Q: The target is a thioredoxin-like fold domain-containing protein from Campylobacterota.

Target sequence: MKKILLFSILMMFTQLFADIDWQKDLSSAFAKAAKEHKVVMVMVEGEHCKWCKKMRYRTLGDEGVEKKLSNYVTVRVMEEDEKAVKTLPEIDGVPTIFFMNADKEVIQKLVGYYDVDDFLSFITTVEEKRAAQK

Starting minibinder sequence: MDKREKLRELLRSQGLQSEKKIEEIVEAFMKNGLPEEMTDEEFDELVRKSGFESYHPMLIVLRRKLREMAQ

Backbone model:
């Protein structure tokens, strides 16, 4: 019984680090954010984007980043999706991340690639800006 | 080394793809001072005055990299 319990605990710990919960589209993300009173993180990517791939697998794949982003509603948009892109602020390159409140007001725009430490630092800035608006 | 080209390369390496925006940012620094040589206040004011507030996080990282290279 003790060995079975230890295996179950280990399996639970590995499952706690699941991937980011990407919403299927912008309207779903903002509806969920309004209901849950959360900030939306919109990641804009391109089909052939080396820096987008690095951002997604290195920075957004970090366990600490994943844990932090569990407090956000996350959604991906392809820059080639012109209908979706038209509803977003200006995009001058990919990757671009927008942190937006449920009203679609931009809290922070991040253009380009950021490593784990820099990304976490700018998330802290997002949280500070949101707190100051209250 | 050509300071303009160093700035362009760092902006591109951060993922900025618009050459028009890269040139606007480079010209702003070349006219007003190198980002690594400015005080924090001068840097923040230039970013605000030039309309680059949306790029402020990228420019903070670029400025740090430039200061590290100058050592």
């Amino acid at each position: 019984m003790k060995k079975i319990l230890l295996f179950s605990i280990l399996m639970m710990f590995t499952q706690l680090f699941a991937d980011i919960d990407w919403q299927k589209d912008l309207s779903s993300a903002f509806a969920k954010a309004a209901k849950e009173h959360k900030v939306v993180m919109v990641m804009v990517e391109g089909e052939h984007c080396k820096w987008c791939k690095k951002m997604r697998y290195r920075t957004l794949g970090d366990e600490g980043v994943e844990k932090k982003l569990s407090n956000y509603v996350t959604v991906r948009v392809m820059e080639e999706d012109e209908k979706a892109v038209k509803t977003l602020p200006e995009i001058d390159g990919v990757p671009t991340i927008f942190f937006m409140n449920a009203d679609k007001e931009v809290i922070q725009k991040l253009v380009g690639y950021y490593d784990v430490d820099d990304f976490l630092s700018f998330i802290t800035t997002v949280e500070e800006k949101r707190a100051a608006q209250k | 080394m050509d300071k303009r080209e160093k700035l362009r390369e760092l902006l591109r390496s951060q993922g900025l793809q618009s050459e028009k925006k890269i040139e606007e940012i480079v010209e702003a620094f070349m006219k007003n001072g190198l980002p690594e040589e400015m005080t924090d206040e001068e840097f923040d004011e230039l970013v605000r005055k030039s309309g680059f507030e949306s790029y402020h996080p990228m420019l903070i990282v670029l400025r740090r990299k430039l200061r590290e290279m100058a050592q």

A: All structures and binding effects here are computed predictions, not measurements.

Q: The first design makes Gln14→Ser and Val61→Ile in the binder. Gln14 hydrogen-bonds to the backbone of target Tyr113, and Val61 rests against target Tyr114, Asp118 and Phe122. What happens?

A: The pair is predicted to be harmless but no improvement, so the starting design stays. Ile61 keeps valine's partners, while Ser14 only grazes the target. Binder Leu16 and Gln17 gain contacts with target Asp92, which may offset the lost hydrogen bonds.

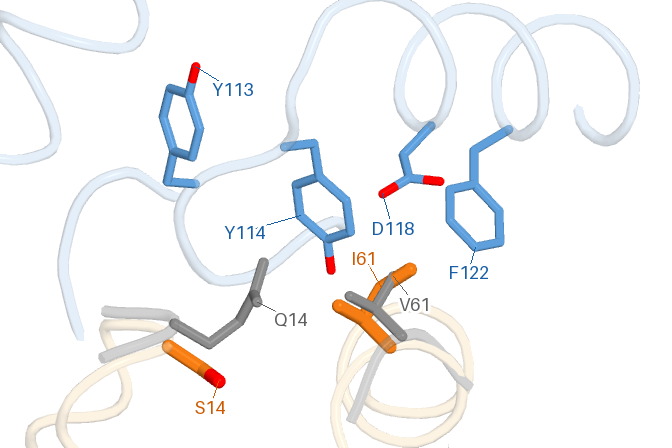
Gln14→Ser and Val61→Ile with target Tyr113, Tyr114, Asp118 and Phe122; old side chains are gray, new ones orange and target residues blue. Only one of the repeated predictions is pictured each time, with dashes for its possible hydrogen bonds; a bond that most other predictions lack is treated as absent in the text.

Q: What about Ser18→Asn, at a binder loop position that just brushes target Asp92?

A: Predicted binding is about the same, and the substitution is dropped. Asn18 lies against Asp92 and hydrogen-bonds to it through backbone and side chain. These contacts don't explain the lack of gain.

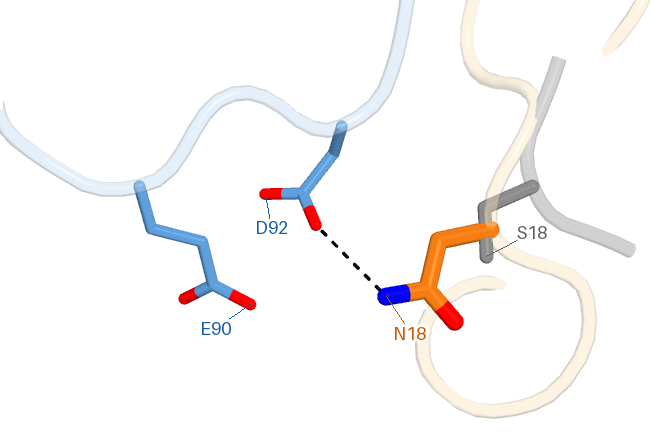
Ser18→Asn with target Glu90 and Asp92.

Q: In the binder's first helix, Gln14 bonds to the backbone of target Tyr113 through its own backbone and side chain. What does Gln14→Met do?

A: It is predicted to stabilize the complex, giving the best design so far. Met14 keeps only the backbone bond, and binder Tyr55 loses its hydrogen bond to target Asp92. A nonpolar side chain may be cheaper to shield from water than an amide, though no new contact accounts for the gain.

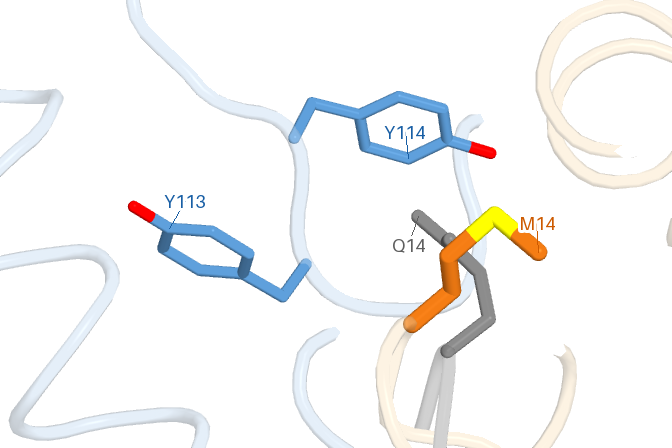
Gln14→Met with target Tyr113 and Tyr114.

Q: In the adjoining binder loop, Gly15 lightly contacts target Trp51, Val94 and Tyr113. How does Gly15→Ala fare?

A: This design is predicted to bind far more weakly, so glycine stays. Ala15 sits against target Trp51, Gly112 and Tyr113, which does not explain the loss. Glycine allows backbone shapes that alanine disfavors, so the loop may be strained in this sequence.

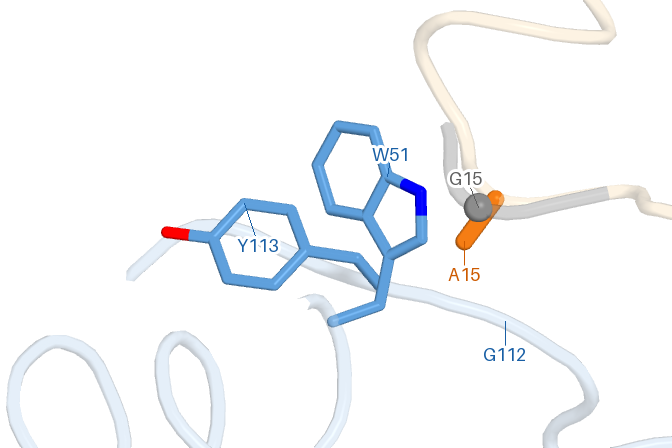
Gly15→Ala with target Trp51, Gly112 and Tyr113.

Q: And Val61→Tyr, where the binder's fourth helix meets target Tyr114, Asp118 and Phe122?

A: It is predicted to destabilize the complex greatly and is discarded. No reliable bound arrangement emerges, so the new contacts are unknown. The ring is probably too large for a space that accepts valine or isoleucine.

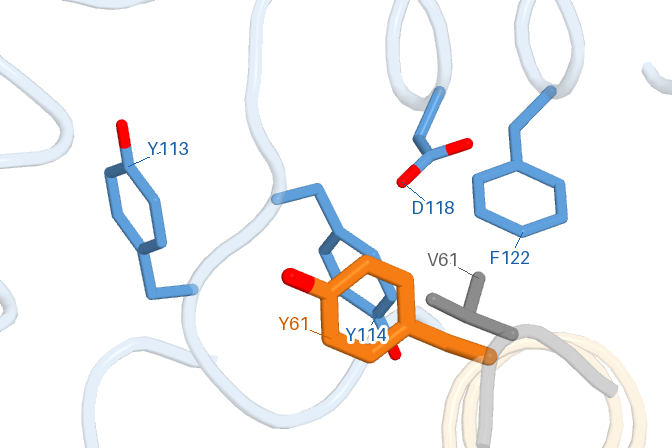
Val61→Tyr with target Tyr113, Tyr114, Asp118 and Phe122.

Q: Binder Tyr55, in a loop, now leans on Val111 in a target strand. What comes of Tyr55→Phe?

A: The substitution is predicted to be helpful and joins Met14 in the best design so far. Phe55 contacts both Val111 and Asp92 of the target. Tyrosine's hydroxyl had lost its bond to Asp92, so removing it plausibly avoids burying an unpaired polar group.

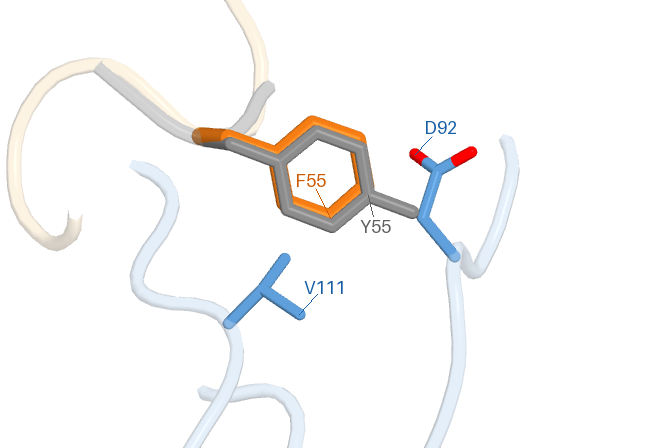
Tyr55→Phe with target Asp92 and Val111.

Q: What if Phe55→Asp replaces that ring beside target Asp92 and Val111?

A: Much weaker binding is predicted, and Phe55 stays. The binder cannot be placed with confidence. Aspartate likely gives up the hydrophobic contact while bringing a negative charge near the target's Asp92.

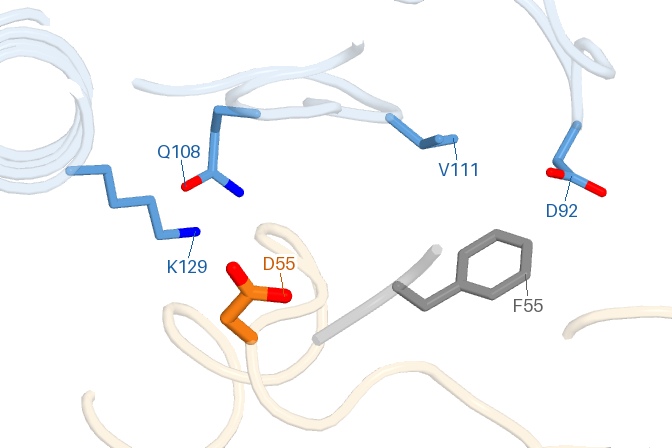
Phe55→Asp laid onto the earlier design's pose, with target Asp92, Gln108, Val111 and Lys129.

Q: Another design combines Gly15→Ser and Pro57→Leu. Binder Gly15 skims target Trp51, Val94 and Tyr113, while Pro57, in the fourth helix, nestles against target Leu110, Tyr114 and Phe122. The result?

A: Together they are predicted to be harmful, and neither is kept. Ser15 meets Trp51 and bonds to the Tyr113 backbone, but binder Met14 loses its own bond there. Leu57 trades target Tyr114 for Gln108. Either shift could be responsible.

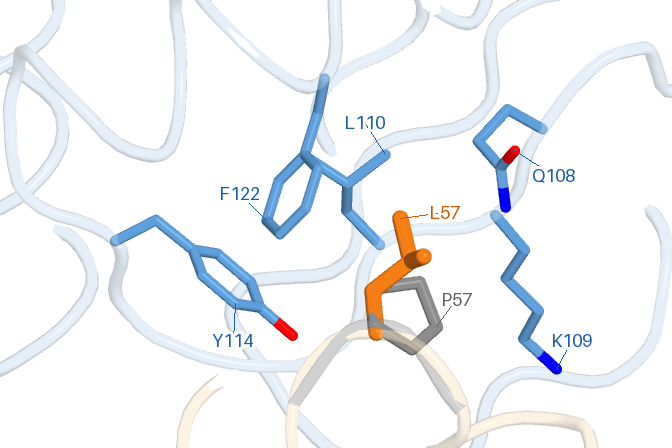
Pro57→Leu with target Gln108, Lys109, Leu110, Tyr114 and Phe122.

Q: How about Phe55→Tyr with Ile60→Lys? Binder Phe55 touches target Asp92 and Val111, and Ile60, in the fourth helix, just reaches target Phe122.

A: The pair is predicted to destabilize the complex severely and is set aside. Tyr55 keeps only Val111, and Lys60 finds no lasting partner. Restoring the hydroxyl probably costs something, and a charge near Phe122 may add to it, but lysine's share is not isolated.

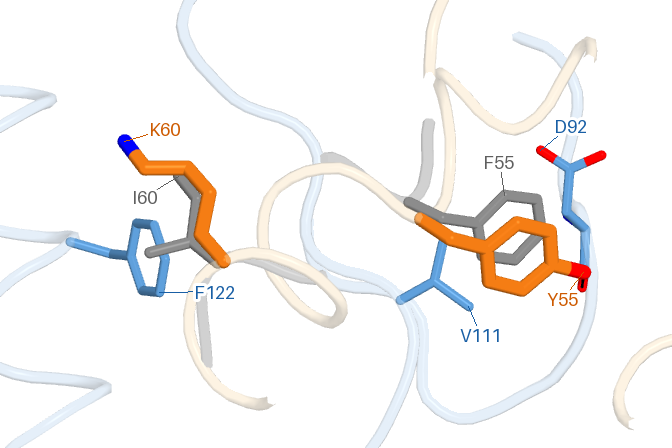
Phe55→Tyr and Ile60→Lys with target Asp92, Val111 and Phe122.

Q: What does Pro57→Glu do, given the binder proline's contacts with target Leu110, Tyr114 and Phe122?

A: It is predicted to be very harmful, so proline remains. The modelled pose is too uncertain to read, but a carboxylate presumably suits this hydrophobic patch poorly, shedding water without a compensating partner.

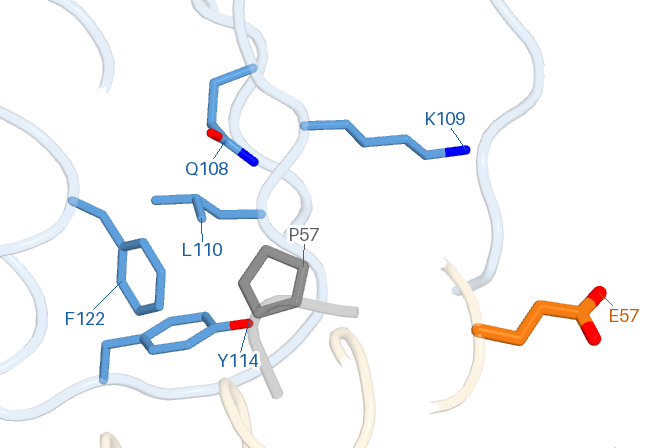
Pro57→Glu laid onto the earlier design's pose, with target Gln108, Lys109, Leu110, Tyr114 and Phe122.

Q: Binder Met14 shares a backbone hydrogen bond with target Tyr113. What follows from Met14→Thr?

A: The design is predicted to bind more weakly, and Met14 is retained. The bond survives, and binder Met58 gains contact with target Val111, so the contacts offer no clear cause. Threonine branches close to the backbone, which may suit this helix less well.

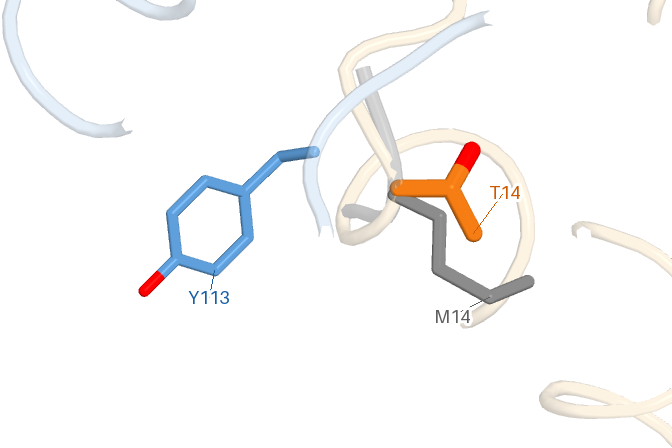
Met14→Thr with target Tyr113.

Q: Next come Arg12→Met and Pro57→Trp. Arg12, in the binder's first helix, grazes target Trp51, and Pro57 covers target Leu110, Tyr114 and Phe122. How do they do?

A: They are predicted to be roughly neutral and are not carried forward. Met12 still only grazes Trp51. Trp57 keeps proline's partners, adds target Ser121 and Thr125, and bonds to the backbone of target Asp118. Binder Met58 gains contact with Tyr114, but binder Val61 loses Phe122, so gains and losses may cancel.

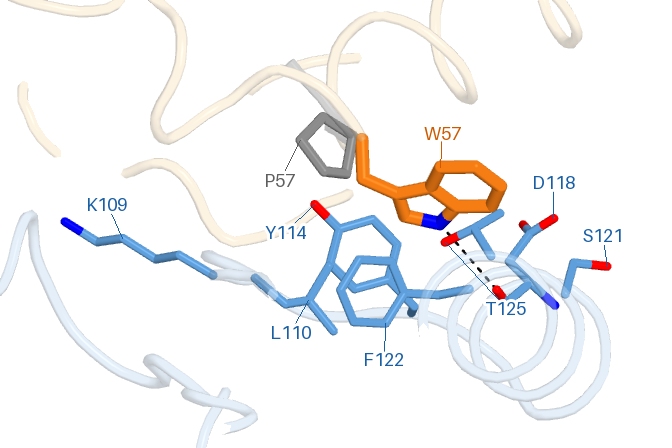
Pro57→Trp with target Leu110, Tyr114, Asp118, Ser121, Phe122 and Thr125.

Q: And Lys6→Ile with Phe55→Tyr? Lys6, in the binder's first helix, has no persistent target contact, while Phe55 lies against target Asp92 and Val111.

A: This combination is predicted to destabilize the complex and is dropped. Ile6 makes no lasting contact either. Tyr55 keeps both partners and hydrogen-bonds to Asp92. That bond may not repay the cost of taking the hydroxyl out of water, though Ile6 could also contribute.

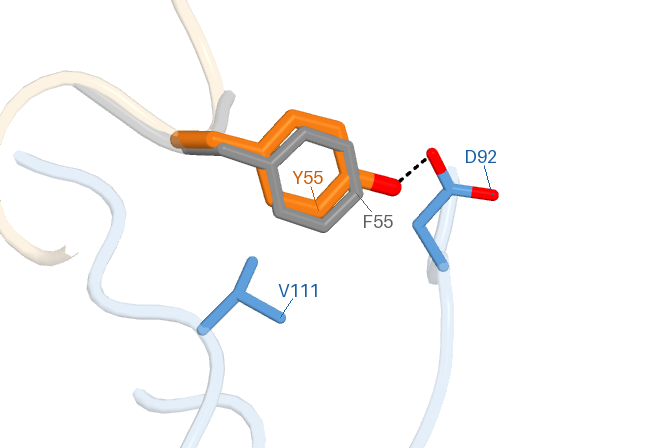
Phe55→Tyr with target Asp92 and Val111.

Q: What about Gly15→Ala with Ser18→Asp? Binder Gly15 faintly touches target Trp51, Val94 and Tyr113, and Ser18 now has no regular partner on the target.

A: This design is predicted to bind more tightly and becomes the best design so far, with both substitutions kept. Ala15 fits against target Trp51, Gly112 and Tyr113, while Asp18 forms no stable contact. Alanine alone had the same partners and was predicted to be very harmful, so contacts don't explain the reversal. Asp18 may help the loop accommodate alanine, but Phe55 has also arrived since then.

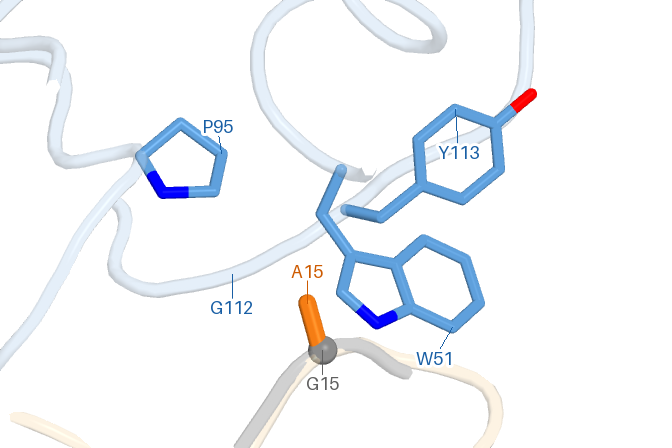
Gly15→Ala with target Trp51, Pro95, Gly112 and Tyr113.

Q: Binder Val61 still sits among target Tyr114, Asp118 and Phe122. What is the effect of Val61→Trp?

A: It is predicted to be strongly harmful, and valine stays. As with tyrosine, no dependable pose is found, again suggesting too little room for a large ring.

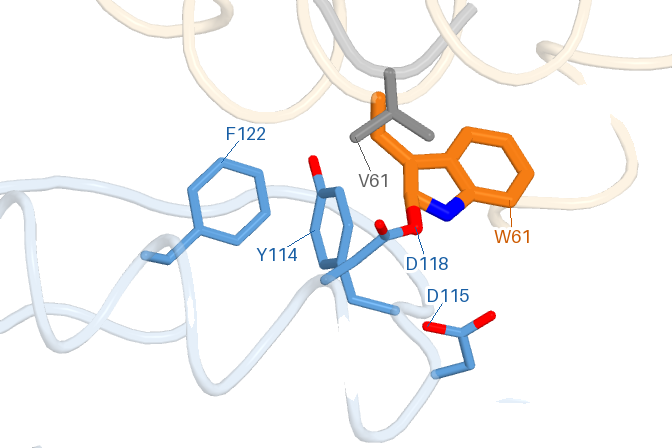
Val61→Trp with target Tyr114, Asp115, Asp118 and Phe122.

Q: How does Met14→Leu fare at the binder's backbone link to target Tyr113?

A: It is predicted to be harmless, with no clear gain, so methionine stays. Leu14 preserves the hydrogen bond. Both residues are nonpolar and comfortable in helices, which may be why leucine serves better than threonine.

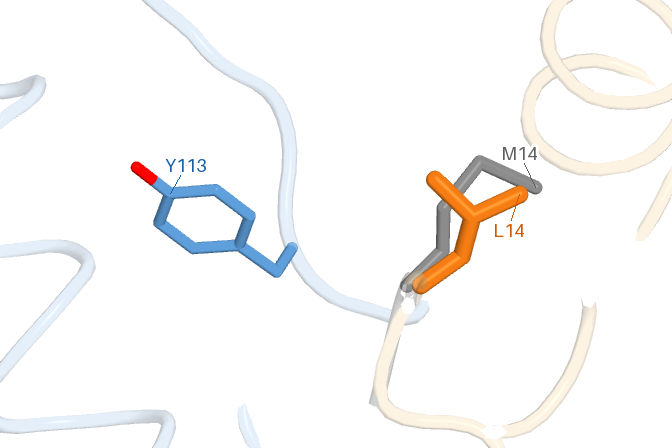
Met14→Leu with target Tyr113.

Q: Binder Ser54, in a loop, touches and hydrogen-bonds to target Asp92 and Lys109. What does Ser54→Leu do?

A: The design is predicted to bind far more weakly, so serine is kept. Leu54 contacts target Asp92, Lys109 and Val111 without those bonds, and binder Phe55 loses Asp92 and Val111. Leucine seems to crowd out its neighbor. New salt bridges from binder Lys65 to target Asp115 and Asp118 apparently cannot compensate.

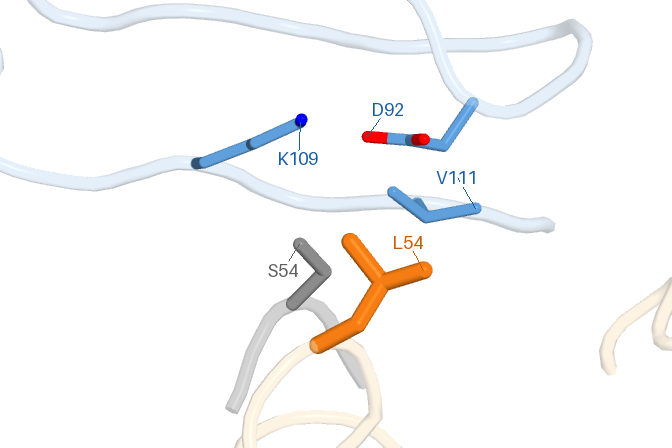
Ser54→Leu with target Asp92, Lys109 and Val111.

Q: Which design is best overall?

A: The one carrying Gln14→Met, Gly15→Ala, Ser18→Asp and Tyr55→Phe. It is predicted to bind far more tightly than the start, with a confidently modelled interface.

Final sequence: MDKREKLRELLRSMALQDEKKIEEIVEAFMKNGLPEEMTDEEFDELVRKSGFESFHPMLIVLRRKLREMAQ

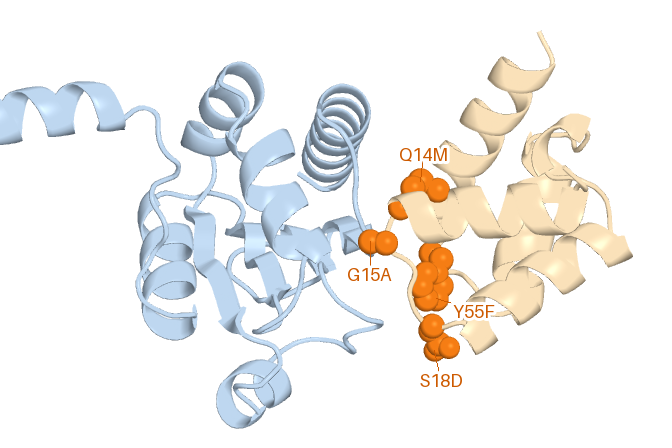
The whole final complex, with the target pale blue, the binder pale orange and side chains that differ from the start as orange spheres.

Q: What does this target want from a binder?

A: The predictions favor backbone hydrogen bonds surrounded by well-fitted nonpolar side chains. Binder Met14, Gln17 and Met58 bond to target Tyr113, Val94 and Tyr114, respectively, and binder Arg64 forms a salt bridge with target Asp118.

On the binder, they favor methionine or leucine at 14, a small hydrogen-bonding serine at 54, and phenylalanine at 55 against target Val111. Proline at 57 and a compact valine at 61 cover target Tyr114 and Phe122; tryptophan at 57 and isoleucine at 61 appear tolerated, though each is seen only in a pair. Alanine at 15 is favored only alongside Asp18 and Phe55.

They disfavor acidic side chains at binder positions 55 and 57, large rings at 61, leucine at 54 and threonine at 14. Extra contacts alone do not ensure tighter predicted binding, especially when a neighbor loses its own.